# Antibody Fv substitutions against a Lacticaseibacillus paracasei MazG domain

The target is the NTP pyrophosphohydrolase MazG putative catalytic core domain-containing protein from Lacticaseibacillus paracasei.

Target sequence: MNGKEFEALLDDVKNQLKTIRMYANTGDDGNAHGYEDDLYWFVMNAIREKNMTMEQAKQLINESFKARDIDFSHWYE

Starting Fv, numbered sequentially along each chain: VH: EVQLVESGGGLVKPGGSLKLSCAASGFTFEDYKMSWVRQTPEKRLEWVAMITPGRGKTYYPDSVKGRFTISRDNAKNTLYLQMSSLRSEDTAMYYCARNLPLKRFDYWGQGTLVTVSA VL: DIQMTQSPASQSASLGESVTITCLASQTVFNVLAWYQQKPGKSPQLLIYAADKLADGVPSRFSGSGSGTKFSFKISSLQAEDFVSYYCQQGDQYSFTFGGGTKLEIK

Structure prediction before any mutation:
């Protein structure tokens, strides 16, 4: 995947993290969790559909896992 | 290339039924949330249904709940909208749209026209 | 449901000028707001998501700003193809709402 396309995907992940953080900061853990599920889906789907290197895939995964460090309940059953 | 092609629109009388189809290609259809969005003659855009990946959970606004049913056949890469108890206010161009995270629609079909008239 | 109030409903401008379109949400949508362009006879096309992020392939003369309840969409240096309709859109947990639209007309 060329560098410009990959940077657009990585920026998308960062923008999704920003939204998760905004909802978590207000205590809306249900929405934060929903956006977190969307984020993991987005990354897995990008790796499946796009022609990226292993290094690009690892970087995308590592960025998305920053969601686990955001302070909200990761349970919503 | 992602393509979404709607079909099944037409003229129907109030109280009638109609089933719309959307043929999807160029992506792994079964993995995406998909929506129907309509545009009224007054050019207002209204979301009318969403289905999640796989067999899919469905969501509707109150204006169509109980009258419209979204479904998908993932083996045929096809999205459906079954409409019943149609009213004149349901007259619109119906678009099939692909959902992405952060509540956005990144690809739209060209639409199929539904006219509900006595 | 969250109401989206988009203004103006129509706007006249000349080539090369800049225009700003606004959307007001009835309650906070944080940064979860998208903008669409619709050319006559065509379906809407995504321009901006997350309030200020350009979708892939969208020219840099388009920009968005805002958060919470007030959002702006700006076109700098208007081109002939920009004189079409624009819509904002928010999504809450299980639903989506569009603004009423803005038709941009050449002066």
């Amino acid at each position: 995947m060329n560098g410009k396309e990959f940077e657009a995907l990585l920026d998308d992940v960062k923008n999704q993290l920003k939204t998760i953080r905004m909802y978590a900061n207000t205590g809306d853990d249900g929405n934060a969790h929903g956006y977190e599920d969307d984020l993991y889906w987005f990354v897995m789907n990008a790796i499946r559909e796009k022609n990226m290197t292993m290094e690009q895939a690892k970087q995308l995964i590592n960025e998305s896992f920053k969601a686990r460090d955001i302070d909200f309940s990761h349970w919503y059953e | 290339e992602v393509q979404l092609v709607e079909s099944g629109g037409g003229l129907v009388k109030p109280g009638g039924s109609l089933k719309l189809s959307c043929a999807a290609s160029g992506f792994t259809f079964e993995d995406y949330k998909m929506s129907w969005v309509r545009q009224t003659p007054e050019k207002r855009l209204e979301w009318v249904a969403m289905i999640t990946p796989g067999r899919g959970k469905t969501y509707y606004p109150d204006s169509v709940k109980g009258r419209f049913t979204i479904s998908r056949d993932n083996a045929k890469n096809t999205l459906y909208l079954q409409m019943s108890s149609l009213r004149s206010e349901d007259t619109a161009m119906y678009y099939c749209a692909r959902n992405l995270p952060l509540k956005r629609f990144d690809y739209w079909g060209q639409g199929t026209l539904v006219t509900v008239s006595a | 449901d969250i109401q989206m109030t988009q203004s103006p409903a129509s706007q006249s401008a000349s080539l090369g000028e800049s225009v700003t379109i606004t959307c007001l949400a009835s309650q906070t949508v944080f940064n979860v707001l998208a903008w669409y362009q619709q050319k006559p006879g065509k379906s809407p096309q995504l321009l901006i998501y997350a309030a200020d992020k350009l979708a892939d392939g969208v020219p840099s003369r388009f920009s968005g700003s805002g958060s919470g309840t007030k959002f702006s969409f700006k076109i700098s240096s208007l081109q002939a193809e920009d004189f079409v309709s624009y819509y904002c859109q928010q999504g809450d947990q299980y639903s989506f709402t569009f603004g009423g639209g803005t038709k941009l007309e050449i002066k």

All structures and binding effects here are computed predictions, not measurements.

## Heavy-chain L102Y

What L102Y produces is much weaker predicted binding. This CDR-H3 leucine packs against target N15, Q16, T19 and Y35. Tyrosine stays against the first two and hydrogen bonds to their backbone, but loses T19 and Y35, while heavy-chain Y32 loses target E49. The site probably suits a compact aliphatic group better than a long ring. The starting design remains the parent.

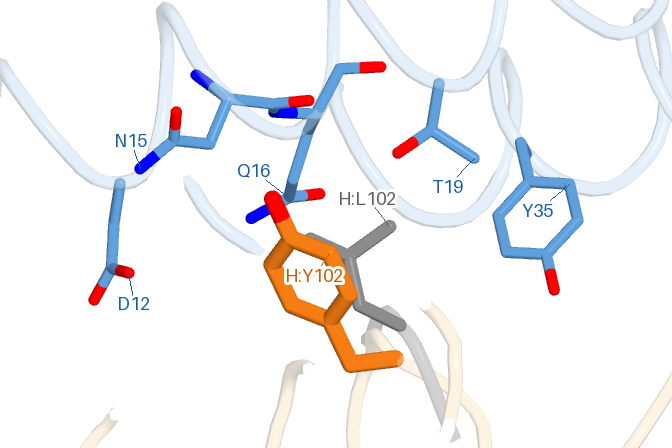
Heavy-chain L102Y near target N15, Q16, T19 and Y35, with the old side chain gray, the new one orange and target residues blue. Here and below, any dashes link polar atoms that lie close in one sampled model; only those that persist from model to model count as bonds in the text.

## Heavy-chain D31L / light-chain Q93W

In the model, D31L/Q93W appears to be neutral. In CDR-H1, leucine replaces a salt bridge to target R48 with packing and keeps the backbone hydrogen bond to target W41. The CDR-L3 tryptophan, like glutamine, only grazes target N31. The salt bridge seems replaceable, at least in this pair. The parent is unchanged.

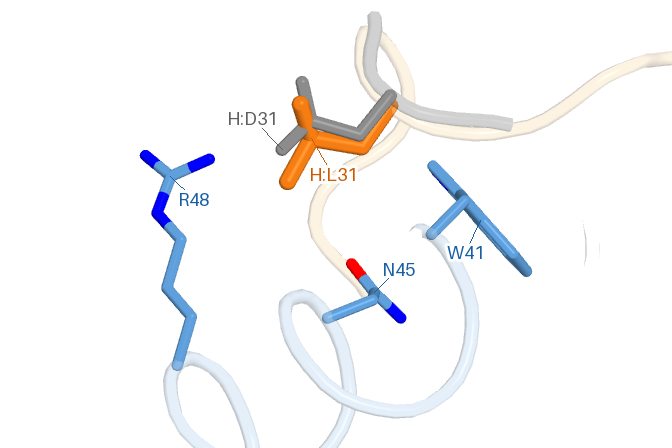
Heavy-chain D31L with target W41, N45 and R48.

## Heavy-chain T28D/R55G

With T28D/R55G, the Fv is predicted to grip the target far worse. Heavy-chain T28, in CDR-H1, makes a backbone hydrogen bond to target E49. Aspartate loses it and puts a negative charge near that glutamate, so repulsion is a plausible cause. CDR-H2 position 55 has no lasting target contact before or after, but its share cannot be separated. Neither substitution is kept.

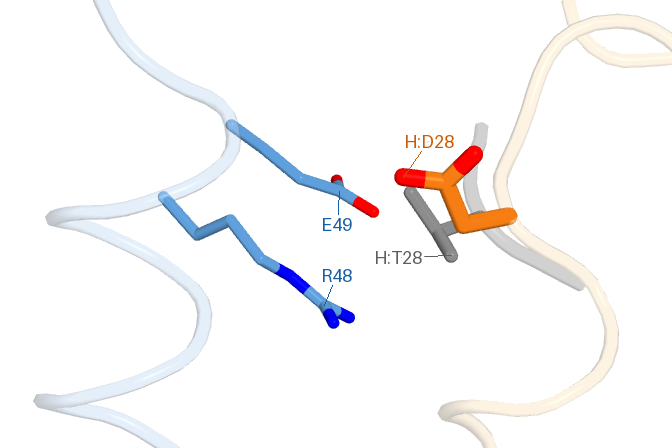
Heavy-chain T28D with target R48 and E49.

## Heavy-chain K103Y / light-chain F30W

K103Y/F30W yields much weaker computed binding. The CDR-H3 tyrosine packs on target Y35 as lysine does and adds a hydrogen bond to target D38. The CDR-L1 tryptophan covers the same target M22, Y23 and T26 as phenylalanine. Heavy-chain L102 loses target N15, hinting that the larger rings shift the fit, but the contacts explain little of the drop. The parent stands.

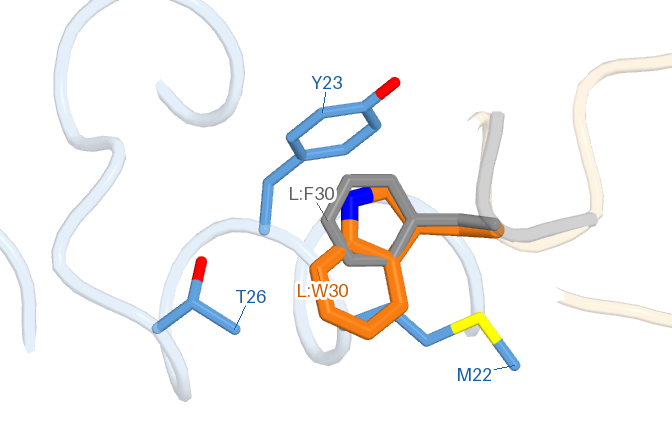
Light-chain F30W with target M22, Y23 and T26.

## Light-chain Q93P

Q93P appears to boost predicted binding. Proline packs against target N31, which glutamine only brushes. It could also stiffen CDR-L3, though one small contact says little about the cause. This mutant becomes the parent.

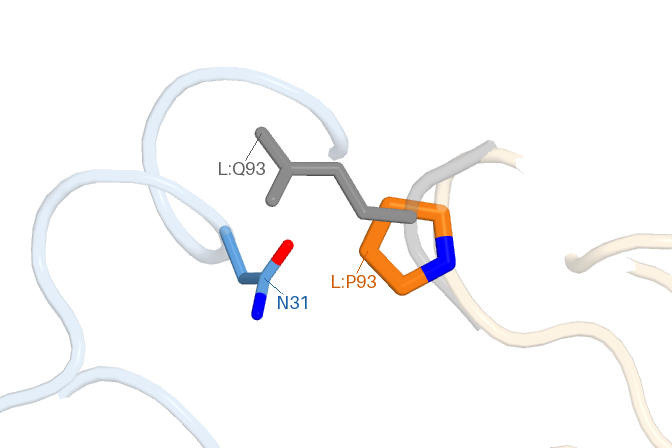
Light-chain Q93P with target N31.

## Heavy-chain R104Y / light-chain F30M

With R104Y/F30M, the modelled grip is far worse. The mutant cannot be placed reliably on the target, so its contacts are unknown. It gives up the CDR-H3 arginine that pairs with target D12 and the ring that lies on target M22, Y23 and T26. Either loss could matter, and both substitutions are dropped.

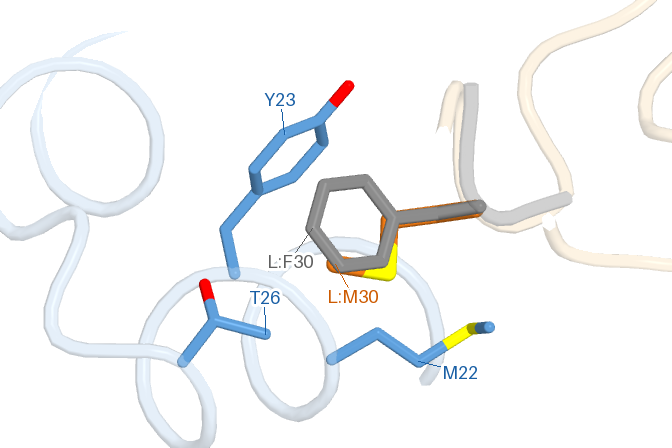
Light-chain F30M with target M22, Y23 and T26.

## Heavy-chain Y32S / light-chain K53S

What Y32S/K53S produces is tighter predicted binding. The CDR-H1 tyrosine packs on target W41, N45 and E49 and hydrogen bonds to the last two, whereas serine just skims W41. In CDR-L2, serine replaces lysine's packing on target N15 with a hydrogen bond. Heavy-chain T28 gains packing on target R48, and light-chain A50 on target N15.

Smaller side chains may let their neighbours settle closer, though neither substitution can be credited alone. Both join Q93P in the new parent.

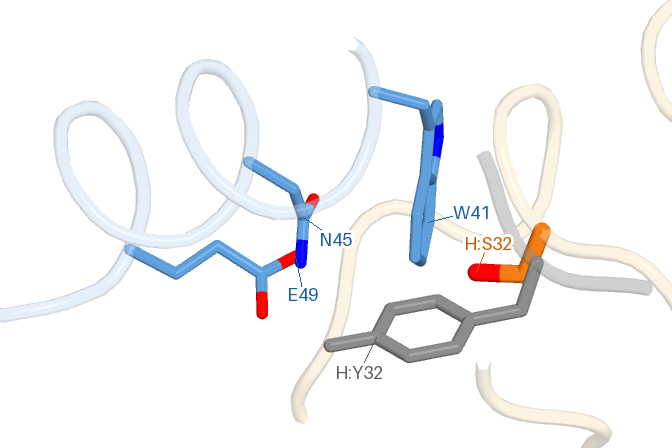
Heavy-chain Y32S with target W41, N45 and E49.

## Heavy-chain L102Y in the serine-substituted parent

In this background, L102Y appears to compromise predicted binding severely. Leucine still packs against target N15, Q16, T19 and Y35, while tyrosine leaves the model without a dependable binding position. The same result in two parents suggests that the ring fits this site poorly. Leucine stays.

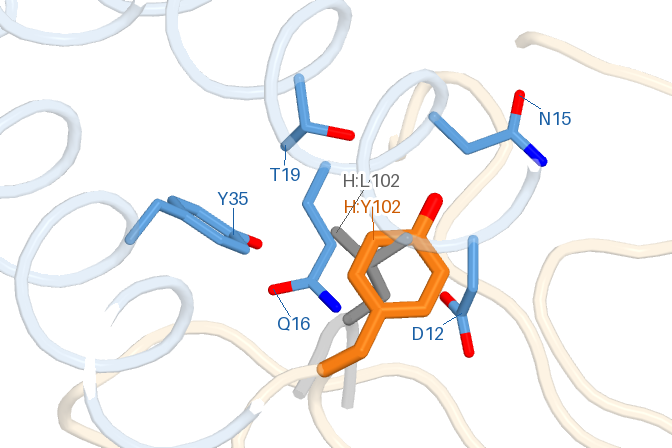
Heavy-chain L102Y with target N15, Q16, T19 and Y35.

## Heavy-chain T28V

With T28V, the Fv is expected to grip the target about the same. In this parent, threonine packs on target R48 and hydrogen bonds to target E49 through both side chain and backbone. The similarly shaped valine keeps the backbone bond and packs on both residues, so the hydroxyl seems dispensable. The parent keeps threonine.

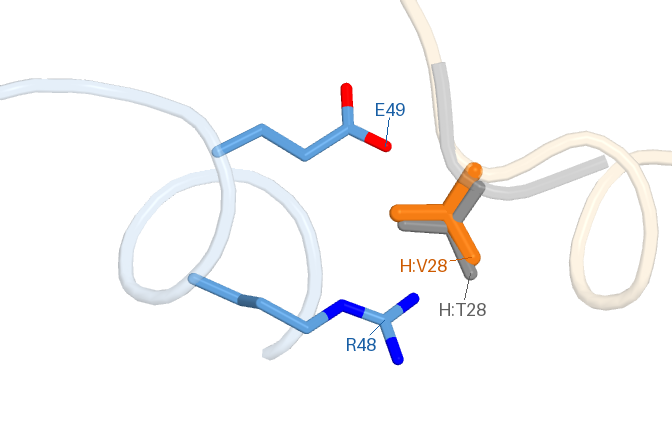
Heavy-chain T28V with target R48 and E49.

## Light-chain P93K

P93K leaves predicted binding essentially unaltered. Proline now only brushes target N31, and lysine does likewise. Since a flexible, charged residue does about as well, the earlier gain is hard to assign to proline's packing or rigidity. Proline is retained.

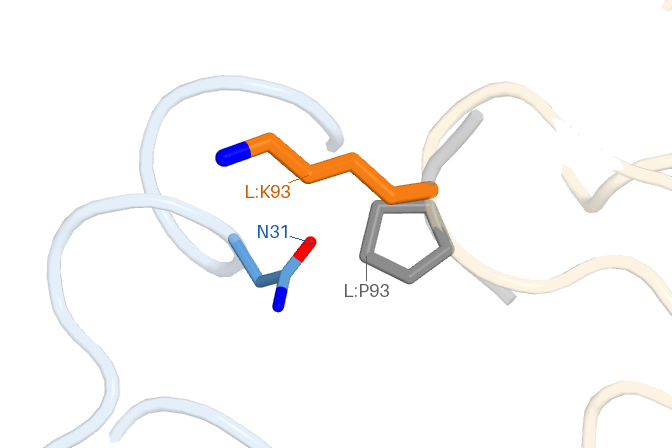
Light-chain P93K with target N31.

## Heavy-chain T28Y/D31K

In the model, T28Y/D31K appears to compromise binding badly. Tyrosine packs on target R48 and E49, keeps the backbone bond to E49 and hydrogen bonds to the R48 backbone. Lysine loses aspartate's salt bridge to R48 and packs on target W41, and its backbone bond moves from W41 to target N45. Heavy-chain L100 and P101 both come off W41.

Leucine's tolerance at position 31 suggests that the trouble goes beyond a missing salt bridge. A positive charge near target R48 may displace the loops, although tyrosine could contribute. The pair is discarded.

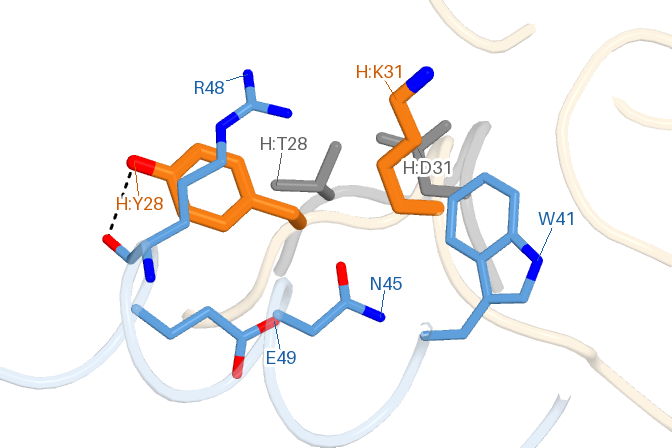
Heavy-chain T28Y/D31K with target W41, N45, R48 and E49.

## Heavy-chain P101Y

With P101Y, the predicted grip is far worse. This CDR-H3 proline nestles against target Q16, D38, W41 and F42, and the mutant has no trustworthy docked arrangement. Tyrosine may be too large for the site, or the loop may need proline's constrained backbone. Proline stays.

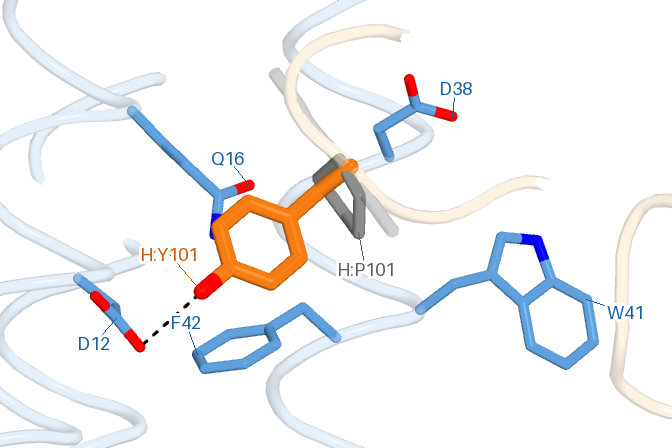
Heavy-chain P101Y with target Q16, D38, W41 and F42.

## Heavy-chain R98N

What R98N produces is roughly unchanged predicted binding. The arginine, at the base of CDR-H3, has only a glancing contact with target E49, and asparagine makes no stable contact. There is apparently little to lose here. The parent is unchanged.

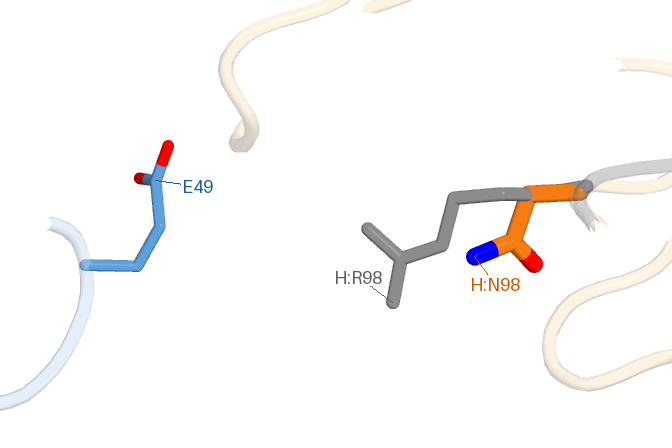
Heavy-chain R98N with target E49.

## Heavy-chain T28W / light-chain A50N

T28W/A50N appears to be neutral in the prediction. Tryptophan keeps the packing on target R48 but loses both hydrogen bonds to target E49, which forms a salt bridge with heavy-chain R98 instead. In CDR-L2, asparagine trades alanine's packing on target N15 for hydrogen bonds to that residue's backbone and to target T19. Gains and losses may cancel, and bulk at heavy-chain position 28 seems tolerable. Neither substitution is carried forward.

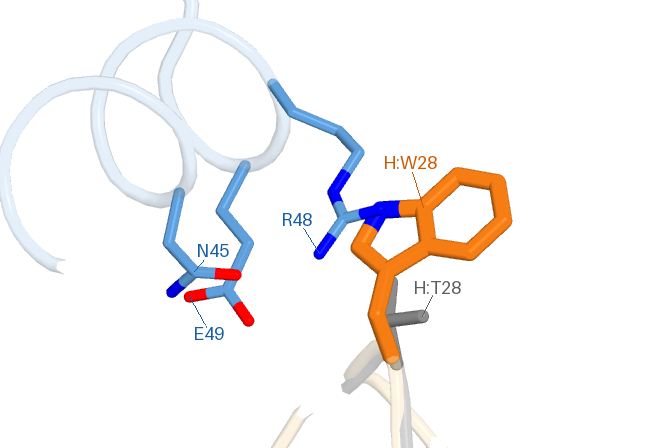
Heavy-chain T28W with target N45, R48 and E49.

## Light-chain Y49R

With Y49R, the Fv is predicted to grip the target worse. This framework tyrosine packs on target D12 and N15 and hydrogen bonds to N15. Arginine keeps the D12 packing and the N15 bond, adding salt bridges to target D11 and D12 and a hydrogen bond to the target A8 backbone. However, the N15 packing goes, light-chain D56 comes near the like-charged target E5, and heavy-chain T28 loses its side-chain bond to target E49. Salt bridges carry a desolvation cost and may not repay these losses. Tyrosine stays.

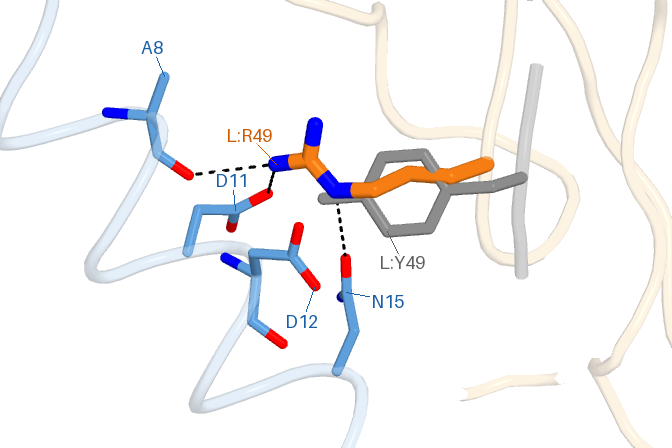
Light-chain Y49R with target A8, D11, D12 and N15.

## Final design

The best design carries heavy-chain Y32S and light-chain K53S/Q93P. It is predicted to bind better than the starting Fv, with a confidently modelled interface.

Final sequence: VH: EVQLVESGGGLVKPGGSLKLSCAASGFTFEDSKMSWVRQTPEKRLEWVAMITPGRGKTYYPDSVKGRFTISRDNAKNTLYLQMSSLRSEDTAMYYCARNLPLKRFDYWGQGTLVTVSA VL: DIQMTQSPASQSASLGESVTITCLASQTVFNVLAWYQQKPGKSPQLLIYAADSLADGVPSRFSGSGSGTKFSFKISSLQAEDFVSYYCQQGDPYSFTFGGGTKLEIK

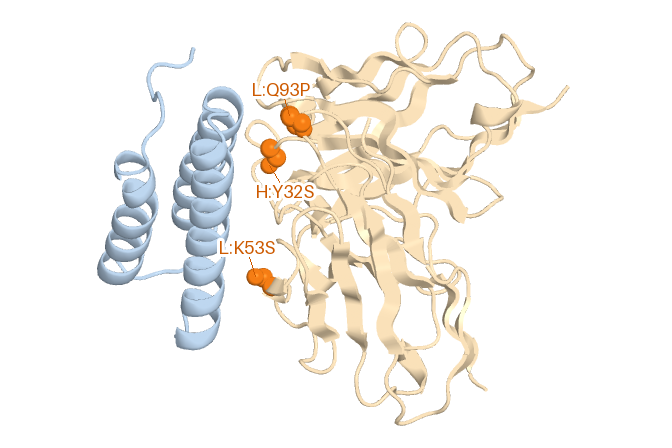
The final complex, with the target pale blue, the Fv pale orange and the side chains that differ from the start as orange spheres.

## What this target wants from a binder

The predictions favor compact, nonpolar CDR-H3 residues against the target's helices: heavy-chain L100 on W41, P101 against Q16, D38, W41 and F42, and L102 against N15, Q16, T19 and Y35. Around these, the best model pairs heavy-chain K33 with target D38 and R104 with target D12, and rests heavy-chain K103 on target Y35. Light-chain F30 covers target M22, Y23 and T26, and light-chain N31 hydrogen bonds to target T19. None of these surrounding residues is tested alone.

Near target N15, the predictions favor tyrosine over arginine at light-chain 49. They also favor small serines at light-chain 53 and heavy-chain 32, taken together. Heavy-chain 28 and 98 and light-chain 93 appear more permissive.

The clearest thing to avoid is tyrosine at heavy-chain 101 or 102. Paired substitutions also argue, less firmly, against an acid facing target E49, a base facing target R48, and replacing light-chain F30 or heavy-chain K103 or R104. Extra hydrogen bonds and salt bridges do not by themselves improve predicted binding.